# An antibody Fv against a bacterial AraC/XylS-type helix-turn-helix protein

The surface this antibody covers is built from several helices and the loops beside them, and it mixes nonpolar side chains with polar and charged ones. It belongs to a bacterial HTH araC/xylS-type domain-containing protein. All structures here are models, and every effect on binding is a computed estimate that no experiment has checked.

Target sequence: MPMQHAVIGALPGGKLRRVMAYIQSNLHRELRLAELSAVVHMSPYHFARLFKRATGVSPYRFVVHRRMDASIALLTTSTSSISSIARAVGFKTASHFATTFRRLTGVTPSAYQAGRAGVANSRAATSSARHSA

Starting Fv: VH: EVQLQESGPSLVKPSQTLSLTCSVTGDSITSGLWSWIRKFPGNKLEYMGYISSSGKTYYHPSLKSRISITRDTSKNQHYLQLSSVTTEDTATYYCANNKLDYWGEGTLVTVSA VL: DIVLTQSPATLSVTPGDSVSLSCRASQSGLFSLHWYQQKSHESPRLLIKYTSMLESGIPSRFSGSGSGTDFTLSINSVETEDFGMYFCQQGLLRPFTFGGGTKLEIK

Modelled complex:
């Protein structure tokens, strides 16, 4: 273990940083589990277990989260089409991107791009909508 | 290495406009987002807003009527203006990059008569 | 707005103790939760990004974890340079918000 205070049951910090950097640099294309595990010279199953211990989520879910974060950056900095942004962050279709984005953030990508984020919906009959300033 | 430095007056009178400059070196302000954050007495942090690489802005809703974030790309600077200040705007003001991993040193601005 | 509630407000320890600082979110699904340290007269310093990713240059005695609405910053064997303020921060939903902070102080 290269770390001073060993992290038992988790990826060594250097390998974790390497695979995270690899993911971040390659979000635009398909990232297969075998490819990620090869970056750190592990079998896919062993890698997935250790990665989850180190990060709290599976490699697949981690990639999705990074893609959503990258898409938020693009949605806030540009007026590019939703389909263009979806492809730039590694989604094959705008439909799948939009569904995933809304499920994880609660708003559509187009609403987010327009600056609408969590504004009380007139159809919501909740007390928070009545008390929101 | 990215470095940010806030500058501006340390004392502002109530009802005036607070104006601060963030000077950036080691990166271009035409890439990513550039943010303003403030820390109140009592250690409360508030994210105030940003200006994007395309010049698009976002402002915290509680500040939207009083805040303006602008930039001068030729000087690699971005600016905060906060109008109609009160003593409740007394805080240390920071600028930071998109990921909030590079922060300026901060500048204390006191609002008092 | 996403409210981040940190506890305890103050944590008094001796060097060598191991501690955990809590951050509870008002809603789940925050995959963009981060931890900052701020010492007196310094600007905030990013320690942990995305719940558990240790920032480059941060000692391995720091770690982060979390699920649902509950997030934790852990320091294994506190050192004297670790005393100061700790903040959690979410950068997912606008407005972006910080927790109220935990002061880590010498007992």
């Amino acid at each position: 273990m290269p770390m001073q205070h060993a992290v038992i049951g988790a990826l060594p910090g250097g390998k974790l940083r390497r695979v995270m950097a690899y993911i971040q640099s390659n979000l635009h294309r398909e990232l297969r589990l075998a490819e990620l595990s090869a970056v750190v010279h592990m079998s896919p199953y062993h890698f997935a277990r250790l990665f989850k211990r180190a990060t709290g989520v599976s490699p697949y879910r981690f990639v999705v989260h990074r893609r959503m974060d990258a898409s938020i950056a693009l949605l806030t900095t540009s007026t590019s089409s939703i389909s263009s942004i979806a492809r730039a962050v590694g989604f094959k279709t705008a439909s799948h991107f939009a569904t995933t984005f809304r499920r994880l953030t609660g708003v559509t990508p187009s609403a987010y791009q327009a600056g609408r984020a969590g504004v009380a919906n007139s159809r919501a009959a909740t007390s928070s909508a009545r008390h929101s300033a | 290495e990215v470095q940010l430095q806030e500058s501006g007056p340390s004392l502002v009178k109530p009802s005036q406009t607070l104006s601060l400059t963030c000077s950036v070196t080691g990166d271009s302000i035409t890439s990513g987002l550039w943010s303003w954050i403030r820390k109140f007495p009592g250690n409360k942090l508030e994210y105030m807003g940003y200006i994007s690489s395309s010049g698009k802005t976002y402002y915290h809703p509680s500040l939207k009527s009083r805040i303006s974030i602008t930039r001068d790309t030729s000087k690699n600077q971005h600016y905060l203006q906060l109008s109609s200040v009160t003593t409740e705007d007394t805080a240390t003001y920071y600028c930071a990059n998109n990921k909030l991993d590079y922060w300026g040193e901060g500048t204390l601005v006191t609002v008092s008569a | 707005d996403i409210v981040l509630t940190q506890s305890p407000a103050t944590l008094s320890v001796t060097p060598g103790d191991s501690v955990s600082l809590s951050c509870r979110a008002s809603q789940s699904g925050l995959f963009s939760l981060h931890w900052y340290q701020q010492k007196s007269h310094e600007s905030p310093r990013l320690l942990i990004k995305y719940t558990s990713m240790l920032e480059s240059g941060i000692p391995s005695r720091f770690s982060g974890s979390g699920s649902g609405t509950d997030f934790t910053l852990s320091i294994n064997s506190v050192e004297t340079e670790d005393f100061g303020m700790y903040f959690c921060q979410q950068g997912l939903l606008r407005p972006f918000t910080f927790g109220g902070g935990t002061k880590l102080e010498i007992k």

Numbering is sequential along each chain, not by an antibody scheme. Antibody residues carry the label VH or VL, and unlabeled residues belong to the target. Each round mutates the running best, initially the starting Fv, and is compared with it.

## Round 1: VL R94G

VL Arg94, in CDR-L3, lies against the target's Tyr112 and Ala117. With glycine in its place, predicted affinity falls. The variant cannot be placed reliably, but removing the side chain presumably costs the surface that covered Tyr112. The starting Fv stays.

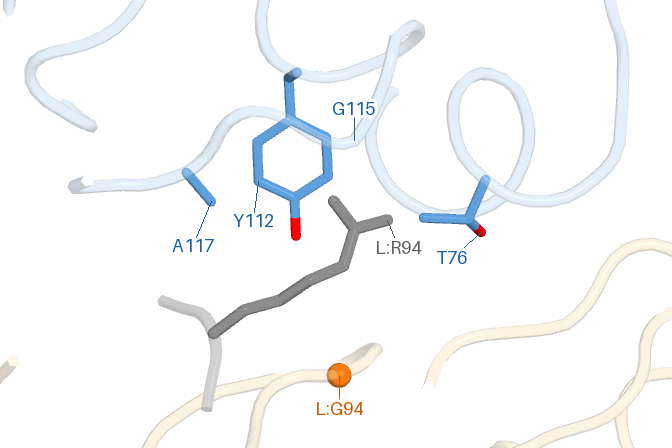
VL R94G near Tyr112 and Ala117, overlaid on the earlier pose, with the old side chain gray, the new residue orange and target residues blue. The close-ups each come from a single predicted structure, whose polar contacts are dashed; a bond that most other predictions lack is treated as absent in the text.

## Round 2: VH S52G with VL M53L, L92F and R94K

VH Ser52 grazes Thr76, and VL Met53 rests on Met20 and Phe62. VL Leu92 hydrogen-bonds through its backbone to Tyr112, which VL Arg94 also touches. The combination is a poorer predicted binder and is dropped. With no dependable pose, the loss cannot be traced to any one mutation.

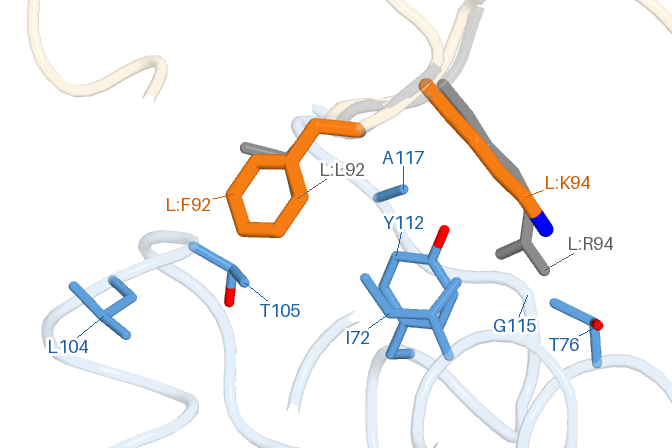
VL R94K and L92F, overlaid on the earlier pose, near Ile72, Thr105 and Tyr112.

## Round 3: VL S52L

VL Ser52, in CDR-L2, touches Thr55. Leucine here is computed to be strongly favorable, and the variant becomes the running best. The longer side chain keeps Thr55 and reaches Phe62, while the pose shifts and VL Phe31 gives up its backbone hydrogen bond to Arg66. Burying nonpolar surface against an aromatic ring probably outweighs that loss.

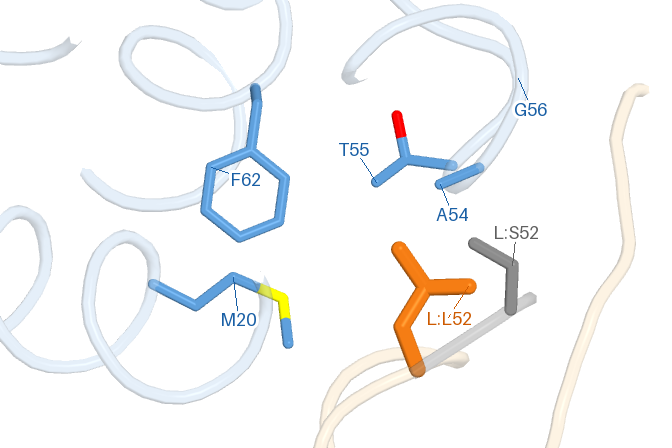
VL S52L with Met20, Thr55 and Phe62.

## Round 4: VL L52S and M53L

VL Leu52 contacts Thr55 and Phe62, and neighboring VL Met53 contacts Met20. Predicted affinity falls sharply when both change, so the pair is discarded. No trustworthy pose emerges. Undoing the previous gain probably accounts for some of the drop, and branched leucine may fit less well than flexible methionine at VL 53.

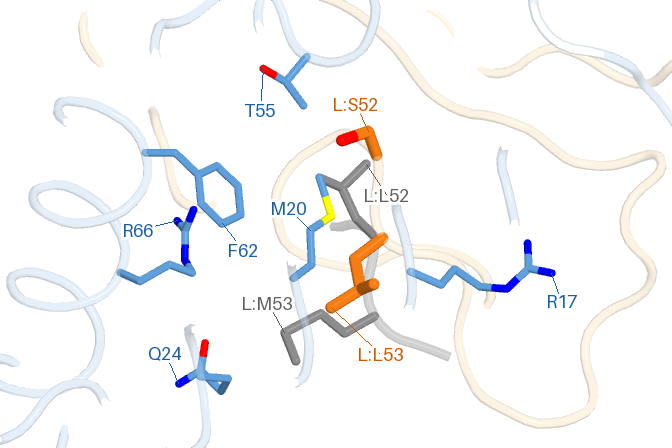
VL M53L and L52S near Met20, Thr55 and Phe62.

## Round 5: VL F31V, Y50M, L52I and L92E

VL Phe31 nestles among His65, Met68 and Leu104, and VL Tyr50 lies along Arg66 and Asp69. VL Leu52 meets Thr55 and Phe62, while VL Leu92 touches Ile72 and bonds to Tyr112. The variant is a much poorer predicted binder and is set aside. Its placement is uncertain, but removing two aromatic rings and putting a charge beside Ile72 could each contribute.

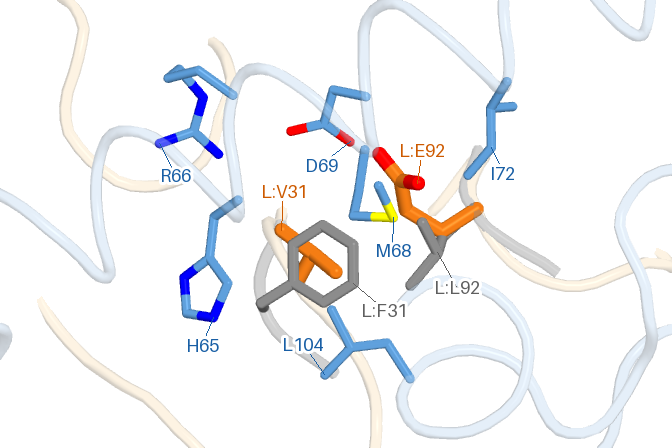
VL F31V and L92E, overlaid on the earlier pose, near His65, Met68, Ile72 and Leu104.

## Round 6: VH L33I and Y50Q

VH Leu33 covers Thr76 and Thr77, and VH Tyr50 just brushes Thr76. Together the mutations are computed to be strongly unfavorable, and neither is kept. VH Ile33 retains only Thr77, and VH Gln50 remains marginal. The pose also shifts, parting VL Leu52 from Phe62, which suggests that changes in VH can unseat contacts made by VL.

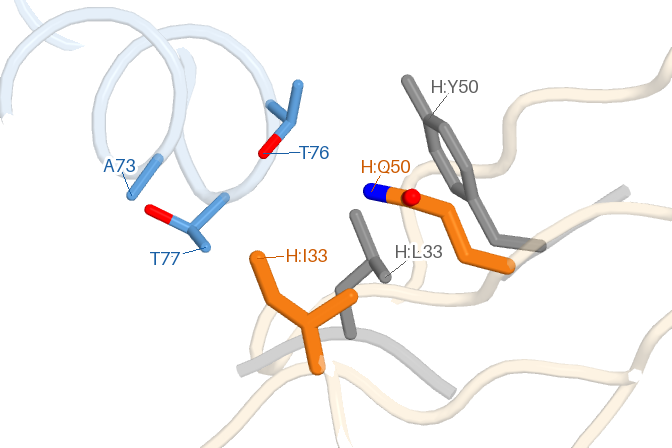
VH L33I and Y50Q beside Ala73, Thr76 and Thr77.

## Round 7: VL F31R, S32T, Y50H and P95S

VL Phe31 sits against His65, Met68 and Leu104, VL Ser32 hydrogen-bonds to Asp69, and VL Tyr50 spans Arg66 and Asp69. VL Pro95 has no consistent target contact. Predicted affinity drops steeply, leaving the running best unchanged. The models settle on no pose. Arginine in a largely nonpolar site is one plausible cause among several.

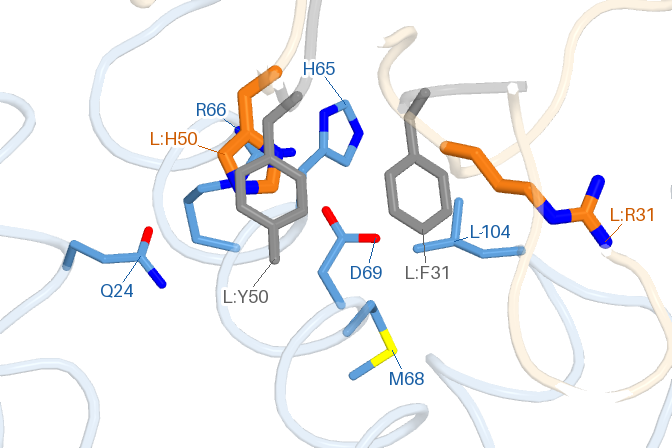
VL F31R and Y50H, overlaid on the earlier pose, near His65, Arg66, Met68 and Asp69.

## Round 8: VL S32W

The small side chain of VL Ser32 is a hydrogen-bond partner for Asp69. Tryptophan alone makes a far poorer predicted binder and is rejected. There is no reliable pose to inspect, but the indole removes the hydroxyl and is probably too bulky for this spot.

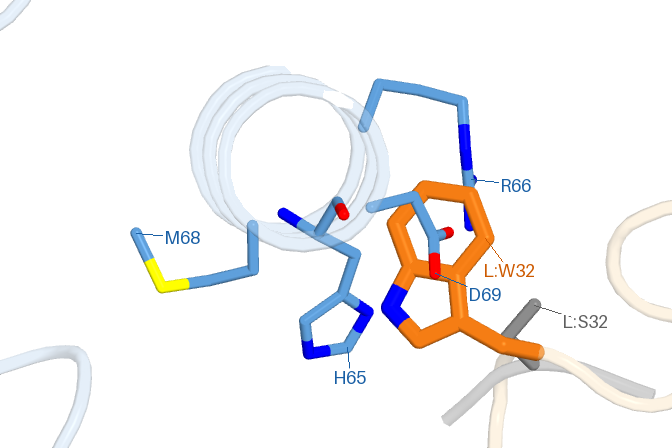
VL S32W, overlaid on the earlier pose, near Arg66 and Asp69.

## Round 9: VH S52A and VL L92M

VH Ser52 now touches Thr77, while VL Leu92 contacts Ile72 and makes its backbone bond to Tyr112. Predicted affinity rises, and both mutations enter the running best. VH Ala52 still meets Thr77. VL Met92 keeps the backbone bond but shows no steady Ile72 contact in this model. These contacts do not explain the gain, and neither mutation can claim it alone.

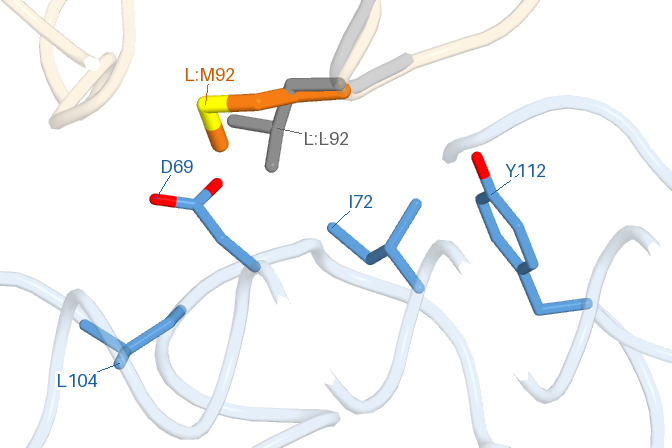
VL L92M with Ile72, Leu104 and Tyr112.

## Round 10: VH Y50H and VL Y50R

VH Tyr50 leans on Thr76, and VL Tyr50 on Arg66 and Asp69. Replacing both is computed to be unfavorable, so the tyrosines stay. VH His50 only skims Thr76, and VL Met53 loses a contact with Gln24. VL Arg50 still reaches both partners but brings its positive charge close to Arg66, a repulsion that may offset any attraction to Asp69.

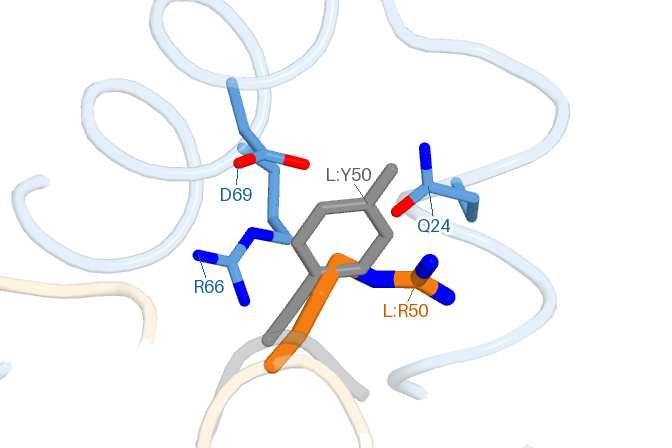
VL Y50R with Gln24, Arg66 and Asp69.

## Round 11: VL Y50F and R94K

VL Tyr50 contacts Arg66 and Asp69. VL Arg94 hydrogen-bonds to the backbone of Tyr112 and Arg116 and lies against Tyr112, Gly115 and Ala117. The result is a much poorer predicted binder, which is not retained.

VL Phe50 preserves the tyrosine's contacts, but VL Lys94 keeps only the touch on Tyr112. VL Phe31 trades Leu104 for Ile72 and Thr105, and VL Met53 leaves Gln24. The lysine is the likelier cause, though it is not isolated: it conserves charge but lacks the flat guanidinium that can bridge backbone carbonyls.

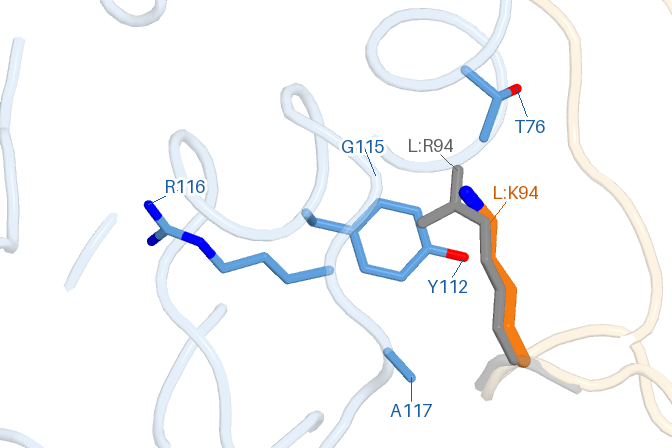
VL R94K with Tyr112, Gly115, Arg116 and Ala117.

## Round 12: VL G29K, L33I, L52S and L54W

VL Gly29 and VL Leu54 make only glancing contact, with Leu104 and Arg17 respectively. VL Leu33 has no steady partner, and VL Leu52 touches Thr55 and Phe62. This variant is a better predicted binder and takes over as the running best.

VL Trp54 spreads across Leu16, Arg17 and Met20, and VL Lys29 reaches Gly106. VL Ile33 stays out of contact, while VL Ser52 keeps only Thr55. A shifted pose draws in the framework: the VL Ile58 backbone and VL Ser60 hydrogen-bond to Arg17, and VL Ser65 meets Thr55. The broad indole and these new contacts may more than replace the leucine gained in round 3, although the credit belongs to the set.

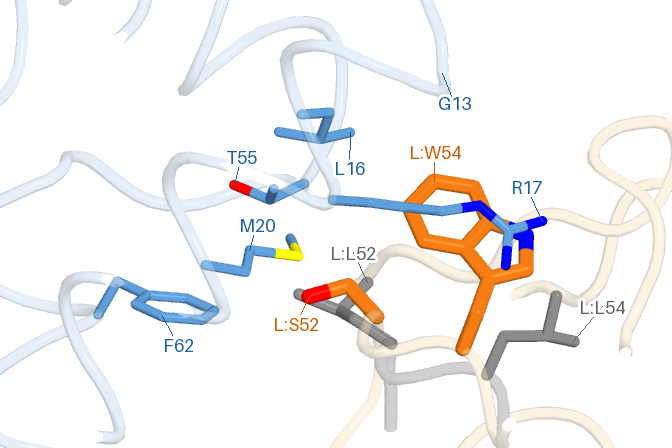
VL L52S and L54W with Leu16, Arg17, Met20, Thr55 and Phe62.

## Round 13: VH S54Q and Y59V with VL K29V and Y50Q

VH Ser54 brushes Thr77, and VH Tyr59 makes no lasting contact. VL Lys29 touches Gly106, and VL Tyr50 covers Arg66 and Asp69. Predicted affinity falls a long way, and the set is abandoned.

VH Gln54 grazes Thr79, and neither valine engages the target. VL Gln50 adds hydrogen bonds to Arg66 and Asp69, but the pose moves and VL Ser32 loses its bond to Asp69. VL Phe31 slides from Met68 and Leu104 to Val57 and Phe62, leaving VL Leu30 against Leu104. The new hydrogen bonds apparently cannot pay for the disruption.

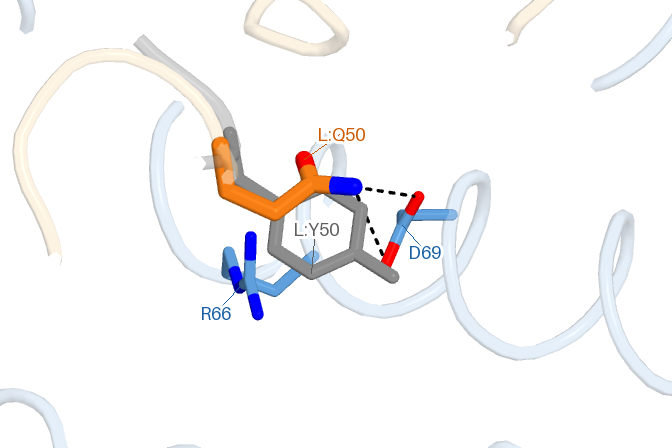
VL Y50Q with Arg66 and Asp69.

## Round 14: VH G32N

VH Gly32 lies at the fringe, scarcely touching Thr77. Asparagine is computed to be roughly neutral and is not adopted. It finds no steady partner, consistent with a position that contributes little.

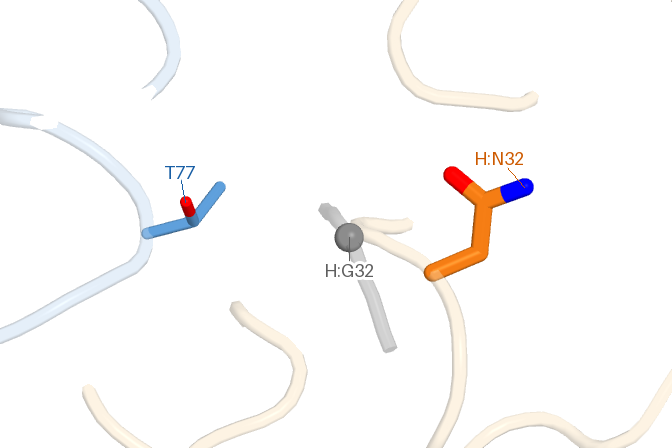
VH G32N near Thr77.

## Round 15: VH S54G with VL K29G, W54L and R94K

VH Ser54 skims Thr77, VL Lys29 meets Gly106, and VL Trp54 covers Leu16, Arg17 and Met20. VL Arg94 bonds to the Tyr112 backbone and rests on Tyr112 and Gly115. These mutations are computed to be strongly unfavorable together, and the running best stands.

VH Gly54 loses contact, VL Leu54 holds only Arg17, and VL Gly29 and VL Lys94 merely graze Leu104 and Tyr112, respectively. As the pose shifts, hydrogen bonds from VH Lys56 to the Gln113 backbone and from VL Ser60 to Arg17 disappear. The interface seems to loosen at both ends.

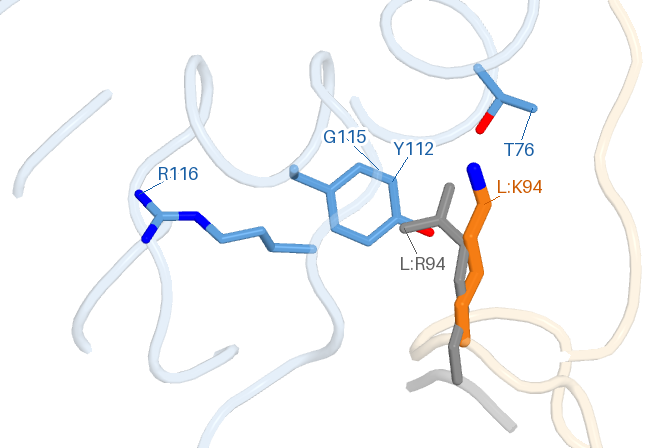
VL R94K with Tyr112, Gly115 and Arg116.

## Round 16: VH Y59K

VH Tyr59, in CDR-H2, has no regular contact with the target. With lysine, predicted affinity is essentially unchanged, and the tyrosine stays. The lysine is equally unengaged, which probably explains why the added charge matters little.

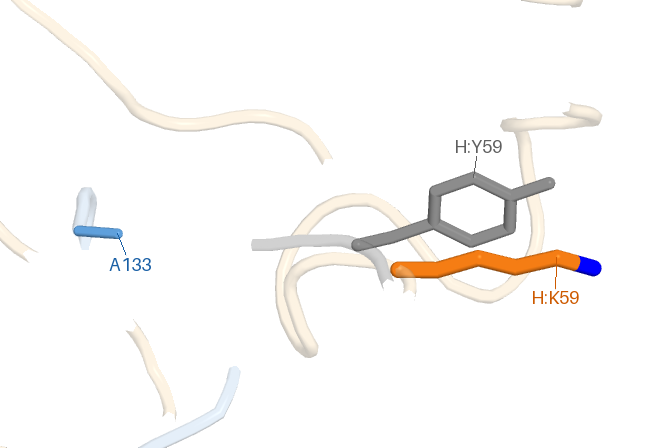
VH Y59K shown with Ala133.

## Round 17: VL F31E

VL Phe31 fits against His65, Met68, Asp69 and Leu104. Glutamate gives a far poorer predicted binder and is not kept. No pose is dependable, but the likely penalty is twofold: the ring leaves a largely nonpolar site, and a negative charge arrives beside Asp69.

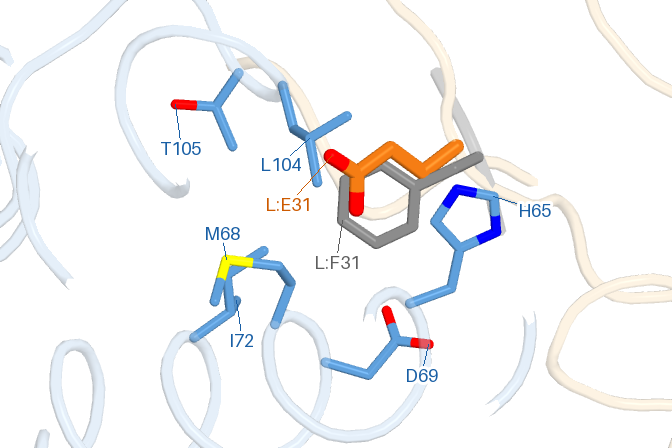
VL F31E, overlaid on the earlier pose, near His65, Met68, Asp69 and Leu104.

## What this target wants from a binder

The best design comes from round 12 and is a much better predicted binder than the start, with a confidently modeled interface. It carries VH S52A and VL G29K, L33I, L54W and L92M, with VL 52 back at serine.

Final Fv: VH: EVQLQESGPSLVKPSQTLSLTCSVTGDSITSGLWSWIRKFPGNKLEYMGYIASSGKTYYHPSLKSRISITRDTSKNQHYLQLSSVTTEDTATYYCANNKLDYWGEGTLVTVSA VL: DIVLTQSPATLSVTPGDSVSLSCRASQSKLFSIHWYQQKSHESPRLLIKYTSMWESGIPSRFSGSGSGTDFTLSINSVETEDFGMYFCQQGMLRPFTFGGGTKLEIK

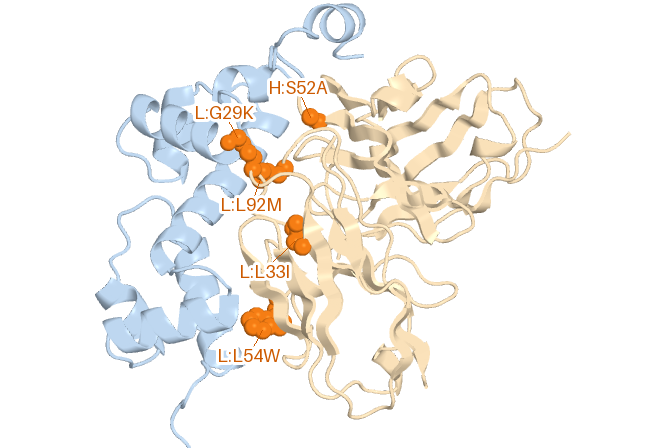
The whole final complex, with the target pale blue, the antibody pale orange and side chains that differ from the start as orange spheres.

The predictions favor an interface carried mainly by VL. Single mutations give the clearest support for phenylalanine at VL 31 against His65, Met68 and Leu104, a small hydrogen-bonding serine at VL 32 for Asp69, and arginine at VL 94 along Tyr112 and its backbone.

In CDR-L2 they favor nonpolar cover for the patch around Met20 and Phe62, either from leucine at VL 52 or, on the evidence of combined mutations, from tryptophan at VL 54 beside methionine at VL 53. Combined mutations also support an aromatic VL Tyr50 over Arg66 and Asp69, and VH Leu33 and VH Tyr50 against Thr76. VH 32 and VH 59 tolerate the substitutions tried.

The predictions argue against charge at VL 31, bulk at VL 32, a positive side chain facing Arg66, and treating lysine as a substitute for VL Arg94.